Target, an inhibitor I9 domain-containing protein from Rhizoctonia solani: MQASGRVPISRAGDSAIPGTYIVTLKPDCNLKSHLDSMKQTHQDATPSQFQVIHEFDILKGYQAKLGGPVLDHLTQRNDVKAIVEERRGTLDGIDALDGGY

Starting antibody Fv: VH: EVKLVESGGGLVQPGGSLKLSCATSGFTFGDYNMYWVRQNSEKRLEWVAFISSSGGTIFYADIVKGRFTISRDNAKNTLYLQMSRLKSEDTAMYYCTRAVNHLGKSYYGRGYLADWGQGTLVTVSA VL: DIQMTQTTSSLSASLGDRVTISCRASQDVVIFLNWYQQKPDGTVKLLIFYDYILQSGVPSRFSGSGSGTDYSLTISNLEQEDIATYFCQQNLNLPLTFGGGTKLEIL

Co-folded model of the target and the binder:
Amino acid sequence: MQASGRVPISRAGDSAIPGTYIVTLKPDCNLKSHLDSMKQTHQDATPSQFQVIHEFDILKGYQAKLGGPVLDHLTQRNDVKAIVEERRGTLDGIDALDGGY
Amino acid sequence: EVKLVESGGGLVQPGGSLKLSCATSGFTFGDYNMYWVRQNSEKRLEWVAFISSSGGTIFYADIVKGRFTISRDNAKNTLYLQMSRLKSEDTAMYYCTRAVNHLGKSYYGRGYLADWGQGTLVTVSA
Amino acid sequence: DIQMTQTTSSLSASLGDRVTISCRASQDVVIFLNWYQQKPDGTVKLLIFYDYILQSGVPSRFSGSGSGTDYSLTISNLEQEDIATYFCQQNLNLPLTFGGGTKLEIL
Repeated sequence: MQASGRVPISRAGDSAIPGTYIVTLKPDCNLKSHLDSMKQTHQDATPSQFQVIHEFDILKGYQAKLGGPVLDHLTQRNDVKAIVEERRGTLDGIDALDGGY
Repeated sequence: EVKLVESGGGLVQPGGSLKLSCATSGFTFGDYNMYWVRQNSEKRLEWVAFISSSGGTIFYADIVKGRFTISRDNAKNTLYLQMSRLKSEDTAMYYCTRAVNHLGKSYYGRGYLADWGQGTLVTVSA
Repeated sequence: DIQMTQTTSSLSASLGDRVTISCRASQDVVIFLNWYQQKPDGTVKLLIFYDYILQSGVPSRFSGSGSGTDYSLTISNLEQEDIATYFCQQNLNLPLTFGGGTKLEIL
């Protein structure tokens, strides 16, 4: 069965910050190798299509601006565990500017 | 070593008031968001209230809104919960918890409850 | 609100066993799923955060996995000190919500 082994994108609905995502990898995968592969494959992408904003220290994942063919490619990769659309105020109105670590 | 020590629990009649305190040490208190979480007699854990590190952002569970007030004194490293108009369903063990976020400051709202106090028991009974 | 369900409320196993505790969310919580251990004396501590990341000081026999709505906590090589109740919890949205707990007893 080959229909769509795509990684689903968890959409944020009305709270979405469009174009910004969290991508996490499977635990047995390497983040640096993943990012090197993505940068090589999409070296002509615009910043709105592919721009890593933050790589996470403690988990295999990153925050990035993603769009177009880059986002589509990520849904088809074997090393990707989850793709999450970023959202405003997940703790009911809490913004990055008024919070602790 | 992170320490959270709750106090102020006790037996109170319906309609009464109590003020809980949580004394903290072993970390820079003013850098962390804090929660109150309670566990009822059926052992269900329920979020009660949230306060941001600065105290500028506060949220309550619907079932306590208007009756409970969360606050903090960063100079004293202490978190508070003022409870008023107490009901029998407020009977629970109340836990002070420290939220931690390893996703960076841009994700501070996605903290997890890294450290818990021992709890203080509130019993609301006629 | 996101409801968290642990359908197994009590589980018995023998020392040395591999035990799996399940948790289901009413909607996709992605990686925002955490696990807590409550000892019989009421002490609560974090075991696993963001689905699979082990908290410092927690034995490596604990592991988390899952995706979407279905998550599991696995304890390999069960030890006496693992007698406790285990709670899953989502922190994707307020209100923060917990599963009902799975009490683990050792035969």

Numbering is sequential along each chain. Binder residues are marked heavy or light, and unmarked residues belong to the target. At the start, the light chain covers target Thr24, Ile58, Leu59 and Val84 and forms a salt bridge with Lys81. Heavy CDR-H3 reaches Phe56, Glu86 and Arg87, while CDR-H1 and CDR-H2 meet the target's C-terminal tail. All structures and effects on binding are computed predictions, not measurements. Each variant is built on and compared with the reference, the best design so far.

The model predicts that heavy Ser52→Tyr/Phe59→His/Tyr108→Val with light Leu96→Val leaves the interface about as strong. Heavy 52 and 59 release target Asp98, Leu91 and Ile94, and nearby hydrogen bonds to Asp98 disappear as the binder moves. Heavy 108 trades Ala96 for Thr90, suggesting that those tail contacts are replaceable. The starting design remains the reference.

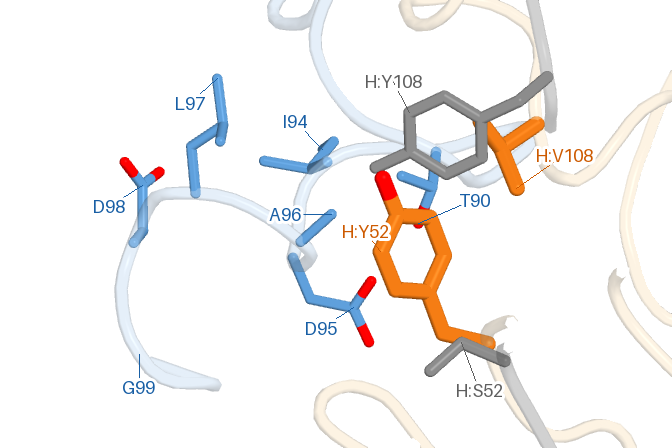
Heavy Tyr108→Val and Ser52→Tyr near target Thr90 and Ile94 to Gly99, with old side chains gray, new ones orange and target residues blue. Here and below, any dashes link polar atoms that lie close in one sampled model; the text follows the consensus of the predictions, so the two can differ.

Heavy Leu103→Pro with light Phe49→Tyr is a predicted setback. The original residues lie against target Phe56 and Ile58, respectively, but the variant cannot be placed reliably. Proline may distort the loop, or the added hydroxyl may suit a nonpolar surface poorly.

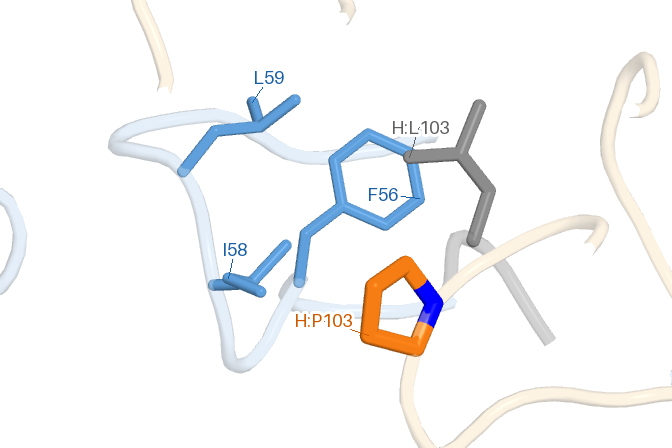
Heavy Leu103→Pro, laid onto the earlier pose, beside target Phe56, Ile58 and Leu59.

Incorporating heavy Phe50→Leu/Asn101→Gly and light Asp28→Arg/Leu92→Thr is expected to reduce affinity. In the reference, heavy Phe50 meets target Ile94, heavy Asn101 pairs backbones with Tyr101, light Leu92 rests against Arg87, and light Asp28 grazes Ser10. The variant's placement is too uncertain to identify a cause.

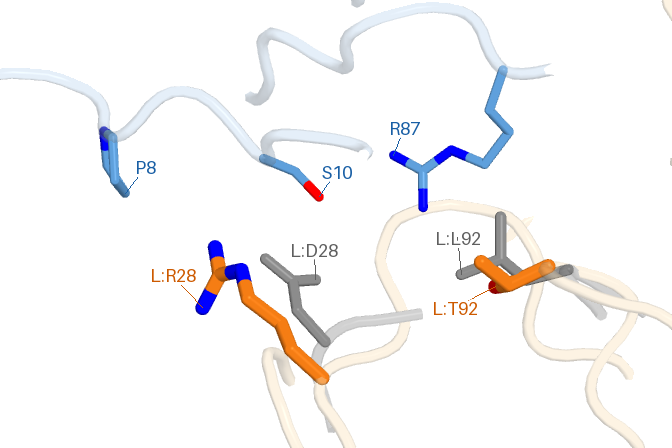
Light Leu92→Thr and Asp28→Arg with target Pro8, Ser10 and Arg87.

The heavy Tyr108→Ile, light Leu92→Phe variant, modelled with the target, appears to bind more strongly. The binder repositions, and heavy 108 leaves Ala96 for Ile22, Val84, Glu86 and Arg87, a partly nonpolar surface that plausibly suits isoleucine. Light Phe92 keeps the Arg87 contact, offering a ring that can favor arginine. Heavy Arg110 also escapes the like charge of Arg87, and light Ile31 gains Lys81. This variant becomes the reference.

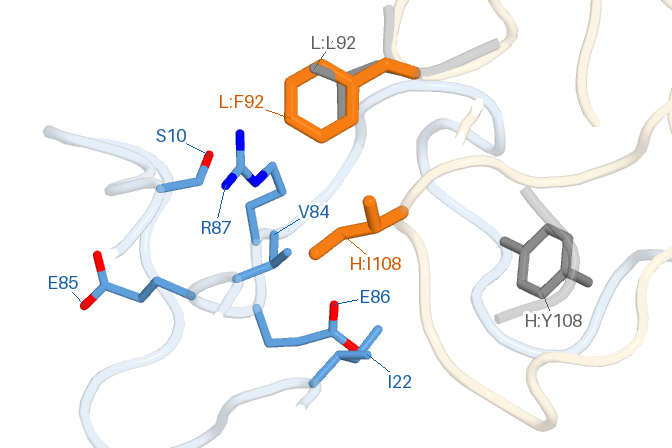
Heavy Tyr108→Ile and light Leu92→Phe near target Ile22, Val84, Glu86 and Arg87, with the old binder laid onto the new pose.

With heavy Thr57→Ser/His102→Glu/Tyr107→Arg/Arg110→Tyr, the binder is predicted to engage the target more readily. Heavy Arg107 gives up tyrosine's contacts with Ile17 and Arg87, keeps Arg88, and adds a salt bridge to Asp95 and a backbone hydrogen bond to Glu86. Heavy Ser57, previously a marginal contact, bonds to the Asp92 backbone. Heavy Glu102 retains Ile58, and heavy Tyr110 only brushes Thr90 and Leu91. The new polar pairings may explain the gain, and all four swaps enter the reference.

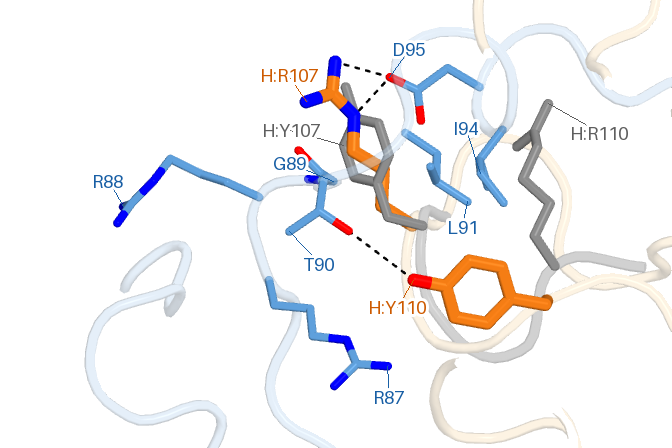
Heavy Tyr107→Arg and Arg110→Tyr beside target Arg87 to Leu91, Ile94 and Asp95.

According to the model, heavy Ser53→Leu/Gly104→Arg leaves interface strength essentially unchanged. Both positions had little or no contact and now reach the target's tail, heavy Leu53 at Gly99 and heavy Arg104 at Leu97, Gly100 and Tyr101. Light Phe92 and Asn93 lose their hydrogen bonds to Arg87, perhaps offsetting this. The reference stands.

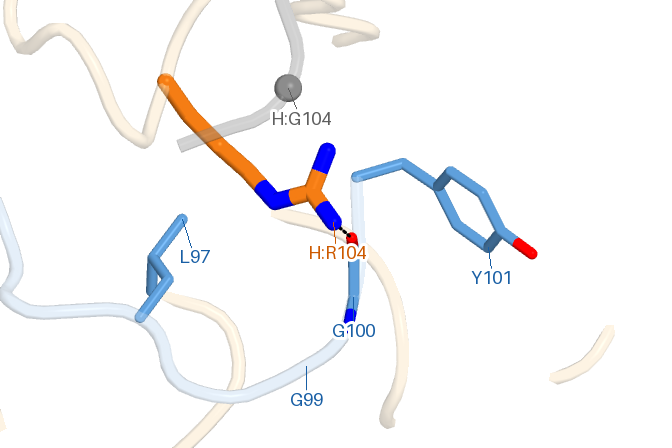
Heavy Gly104→Arg with target Leu97, Gly99, Gly100 and Tyr101, the old binder laid onto the new pose.

For light Asp51→Gly/Tyr52→Met, the prediction is a large setback. In the reference, light Asp51 pairs with the charge of Lys81, while light Tyr52 lies against Lys81 and Pro27 and hydrogen-bonds to the Leu25 backbone. The variant has no reliable modelled position, but removing both the carboxylate and the ring probably dismantles an anchor.

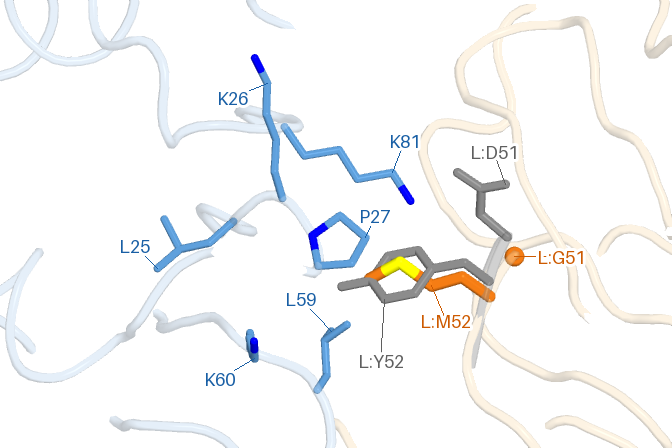
Light Tyr52→Met and Asp51→Gly near target Leu25, Pro27, Leu59 and Lys81.

Introducing heavy Asn101→Phe/Arg107→Tyr is not expected to alter affinity appreciably. Heavy Tyr107 loses the Asp95 salt bridge but keeps Arg88 and the bond to Glu86, and adds Ile17 and Leu97. Heavy Phe101 exchanges faint tail contacts for Ala96. Nonpolar contact may compensate for the lost charge pair. Neither swap is retained.

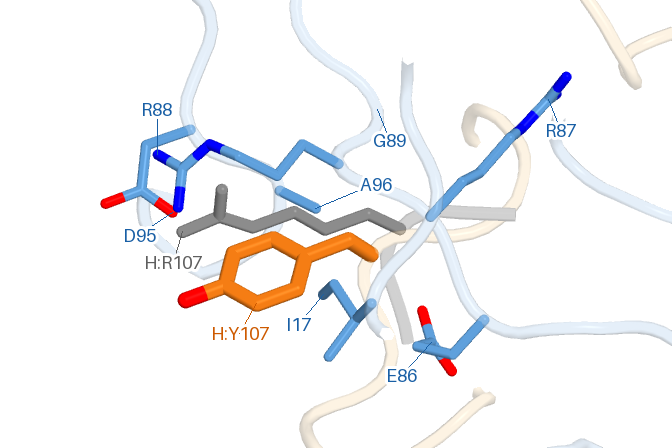
Heavy Arg107→Tyr among target Ile17, Glu86, Arg88 and Asp95.

In the modelled complex, the heavy Arg107→Thr, light Phe92→Asp variant seems a weaker binder. Heavy Thr107 keeps the Glu86 bond and adds one to the Arg87 backbone, but no longer reaches Arg88 or Asp95. Light Asp92 replaces ring contact and a backbone bond with a salt bridge to Arg87, and light Asn93 loses its bond there. The new charge pair apparently does not repay these losses.

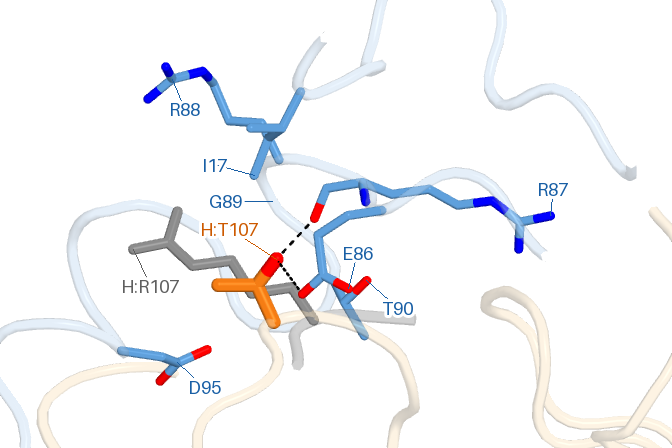
Heavy Arg107→Thr near target Glu86, Arg87, Arg88 and Asp95.

Carrying heavy Arg107→Tyr and light Tyr52→Val, the binder is predicted to bind less readily. It settles differently, with heavy Tyr107 keeping only the backbone bond to Glu86 and light Val52 releasing Leu25, Pro27 and Lys81. Because the same heavy swap was tolerated earlier, the missing light-chain ring is the likelier cause.

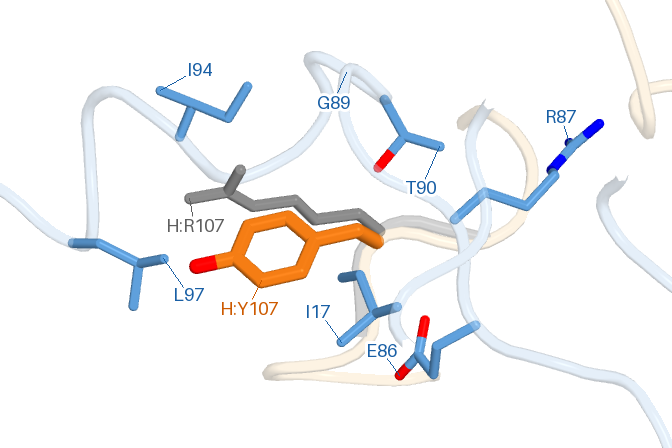
Heavy Arg107→Tyr with target Ile17, Glu86, Arg87 and Leu97.

The model indicates that heavy Gly109→Thr with light Leu96→Ile strengthens the interface. Direct contacts do not explain this: heavy Thr109 only skims Arg87 and Thr90, and light 96 has no lasting contact before or after. The binder does rearrange, however. Heavy Arg107 now forms a salt bridge with Glu86 and bonds to Thr90, heavy Ile108 pairs backbones with Thr90 and meets Asp92, and heavy Tyr110 covers Ile22 and Thr90 while bonding to Arg87. The swaps may act through loop shape, and this variant becomes the reference.

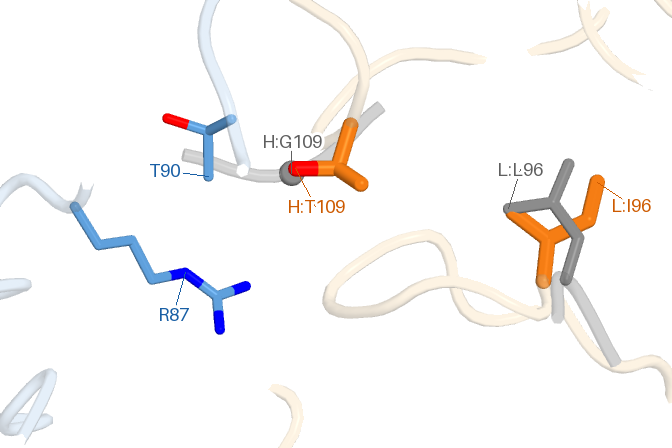
Heavy Gly109→Thr and light Leu96→Ile with target Arg87 and Thr90.

Heavy Leu103→Asn with light Ile53→Lys amounts to a major computed setback. Heavy Asn103 barely reaches Phe56, which leucine had covered, and light Lys53 keeps Ile58 but loses Leu59. The binder shifts, and light Phe92 loses its backbone bond to Arg87. Polar side chains probably suit this hydrophobic patch poorly.

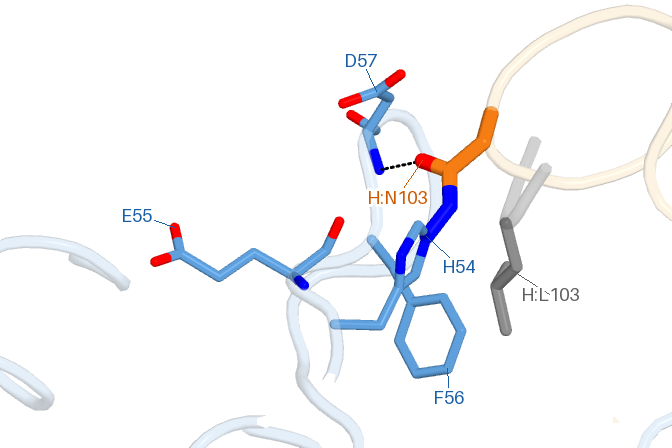
Heavy Leu103→Asn beside target His54 to Asp57, with the old binder laid onto the new pose.

Adding heavy Arg107→Tyr/Ile108→Glu is expected to lower affinity. Heavy Tyr107 exchanges the Glu86 salt bridge and Thr90 bond for contact with Arg87. Heavy Glu108 detaches from Thr90 and Asp92, possibly repelled by the latter. The displacement extends to the light chain, where Ile31 and Ile53 lose nonpolar contacts.

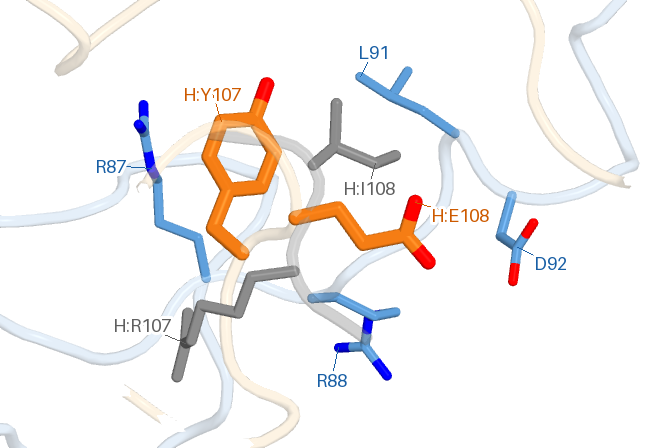
Heavy Arg107→Tyr/Ile108→Glu near target Arg87, Arg88, Leu91 and Asp92, with the old binder laid onto the new pose.

Modelled in complex, the heavy Ser106→Ala, light Asn93→Ser variant looks a much weaker binder. Heavy 106 moves from the edge of Asp92 onto Ile22, while the shorter light Ser93 loses the hydrogen bond to Arg87. That bond may matter, but an earlier variant lost it without a net penalty, so the size of the drop is not fully explained.

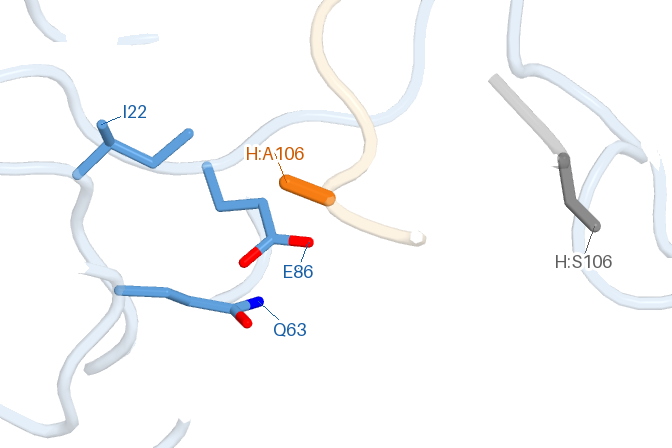
Heavy Ser106→Ala near target Ile22, Gln63 and Glu86, with the old binder laid onto the new pose.

With heavy Leu103→Ala/Ser106→Thr and light Tyr50→His/Ile53→Asn, predicted binding is far poorer. Heavy Ala103, light His50 and light Asn53 make only glancing contact with the Phe56, Ile58 and Leu59 patch that their predecessors covered. Heavy Thr106 gains a hydrogen bond to Glu86, but the altered pose brings heavy Arg107 near the like charge of Arg87. Lost hydrophobic coverage is again a likely cause.

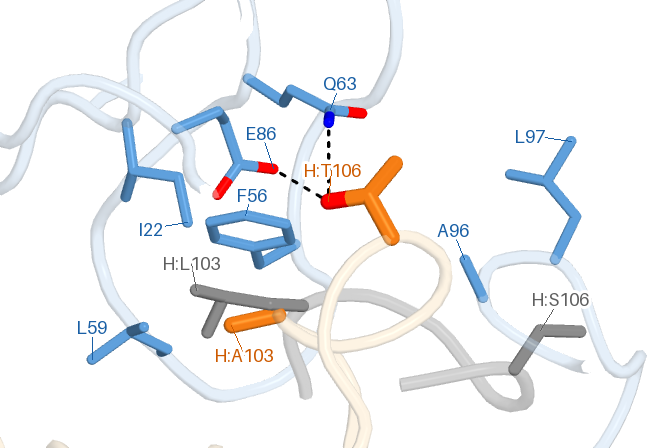
Heavy Ser106→Thr and Leu103→Ala with target Ile22, Phe56, Leu59 and Glu86, the old binder laid onto the new pose.

The model finds that heavy Ile108→Phe/Thr109→Asp weakens the interface. Heavy Phe108 abandons Asp92 and the backbone pairing with Thr90 for Ile22, Val84, Glu86 and Arg87, while heavy Asp109 just brushes Leu91. Isoleucine occupied that same surface in an earlier reference, so the later loop arrangement may be preferable.

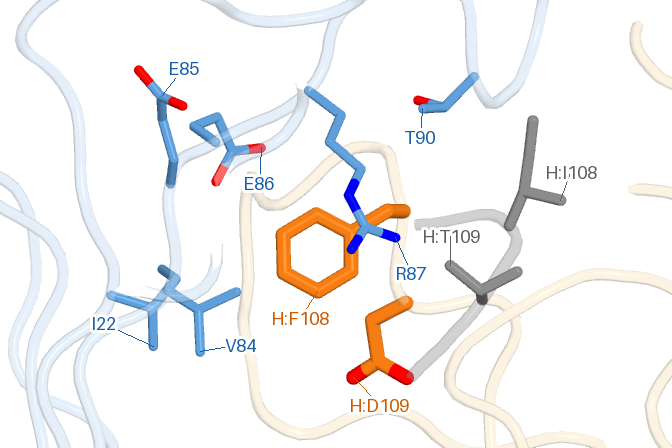
Heavy Ile108→Phe/Thr109→Asp near target Ile22, Val84 to Arg87 and Thr90.

Heavy Ser57→Lys/Thr109→Asn/Tyr110→Pro with light Tyr52→Asp is predicted to be a severe setback. Heavy Lys57 gains Ile94, but heavy Pro110 gives up Ile22, Thr90 and Arg87 and, like heavy Asn109, only grazes Leu91. Light Asp52 forms a salt bridge with Lys81 yet loses Pro27, and light Gly66 loses its backbone bond to Lys81. Removing both tyrosines probably outweighs the gains.

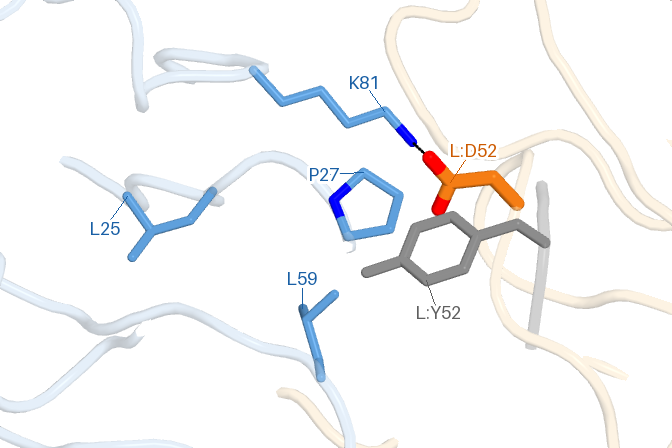
Light Tyr52→Asp beside target Leu25, Pro27, Leu59 and Lys81.

The best design carries heavy Thr57→Ser/His102→Glu/Tyr107→Arg/Tyr108→Ile/Gly109→Thr/Arg110→Tyr and light Leu92→Phe/Leu96→Ile. It is predicted to bind far better than the start, with a confidently modelled interface.

Final sequence: VH: EVKLVESGGGLVQPGGSLKLSCATSGFTFGDYNMYWVRQNSEKRLEWVAFISSSGGSIFYADIVKGRFTISRDNAKNTLYLQMSRLKSEDTAMYYCTRAVNELGKSRITYGYLADWGQGTLVTVSA VL: DIQMTQTTSSLSASLGDRVTISCRASQDVVIFLNWYQQKPDGTVKLLIFYDYILQSGVPSRFSGSGSGTDYSLTISNLEQEDIATYFCQQNFNLPITFGGGTKLEIL

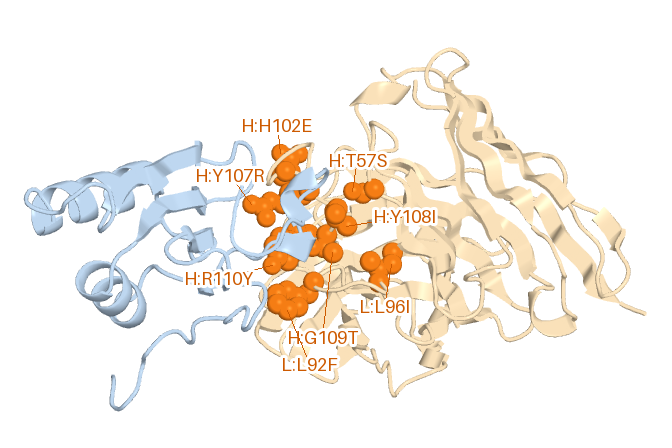
The final complex, with the target pale blue, the binder pale orange and side chains that differ from the start as orange spheres.

Because swaps were always combined, individual preferences remain inferences. The predictions favor hydrophobic or aromatic cover for target Phe56, Ile58 and Leu59, supplied by heavy Leu103 and light Phe49, Tyr50 and Ile53. They favor an acid and a ring at Lys81, from light Asp51 and Tyr52, with light Val30 and Ile31 covering Val84 and Thr24. Along Glu86 to Asp92, they favor a positive charge at heavy 107, a branched nonpolar residue at heavy 108, and rings and hydrogen-bond partners around Arg87 from heavy Tyr110 and light Phe92 and Asn93. They disfavor small or polar replacements over the hydrophobic patch, acids at heavy 108 or 109, prolines at heavy 103 or 110, and trading a well-placed ring for a salt bridge. Extra contact with the end of the target's tail brings no evident predicted benefit.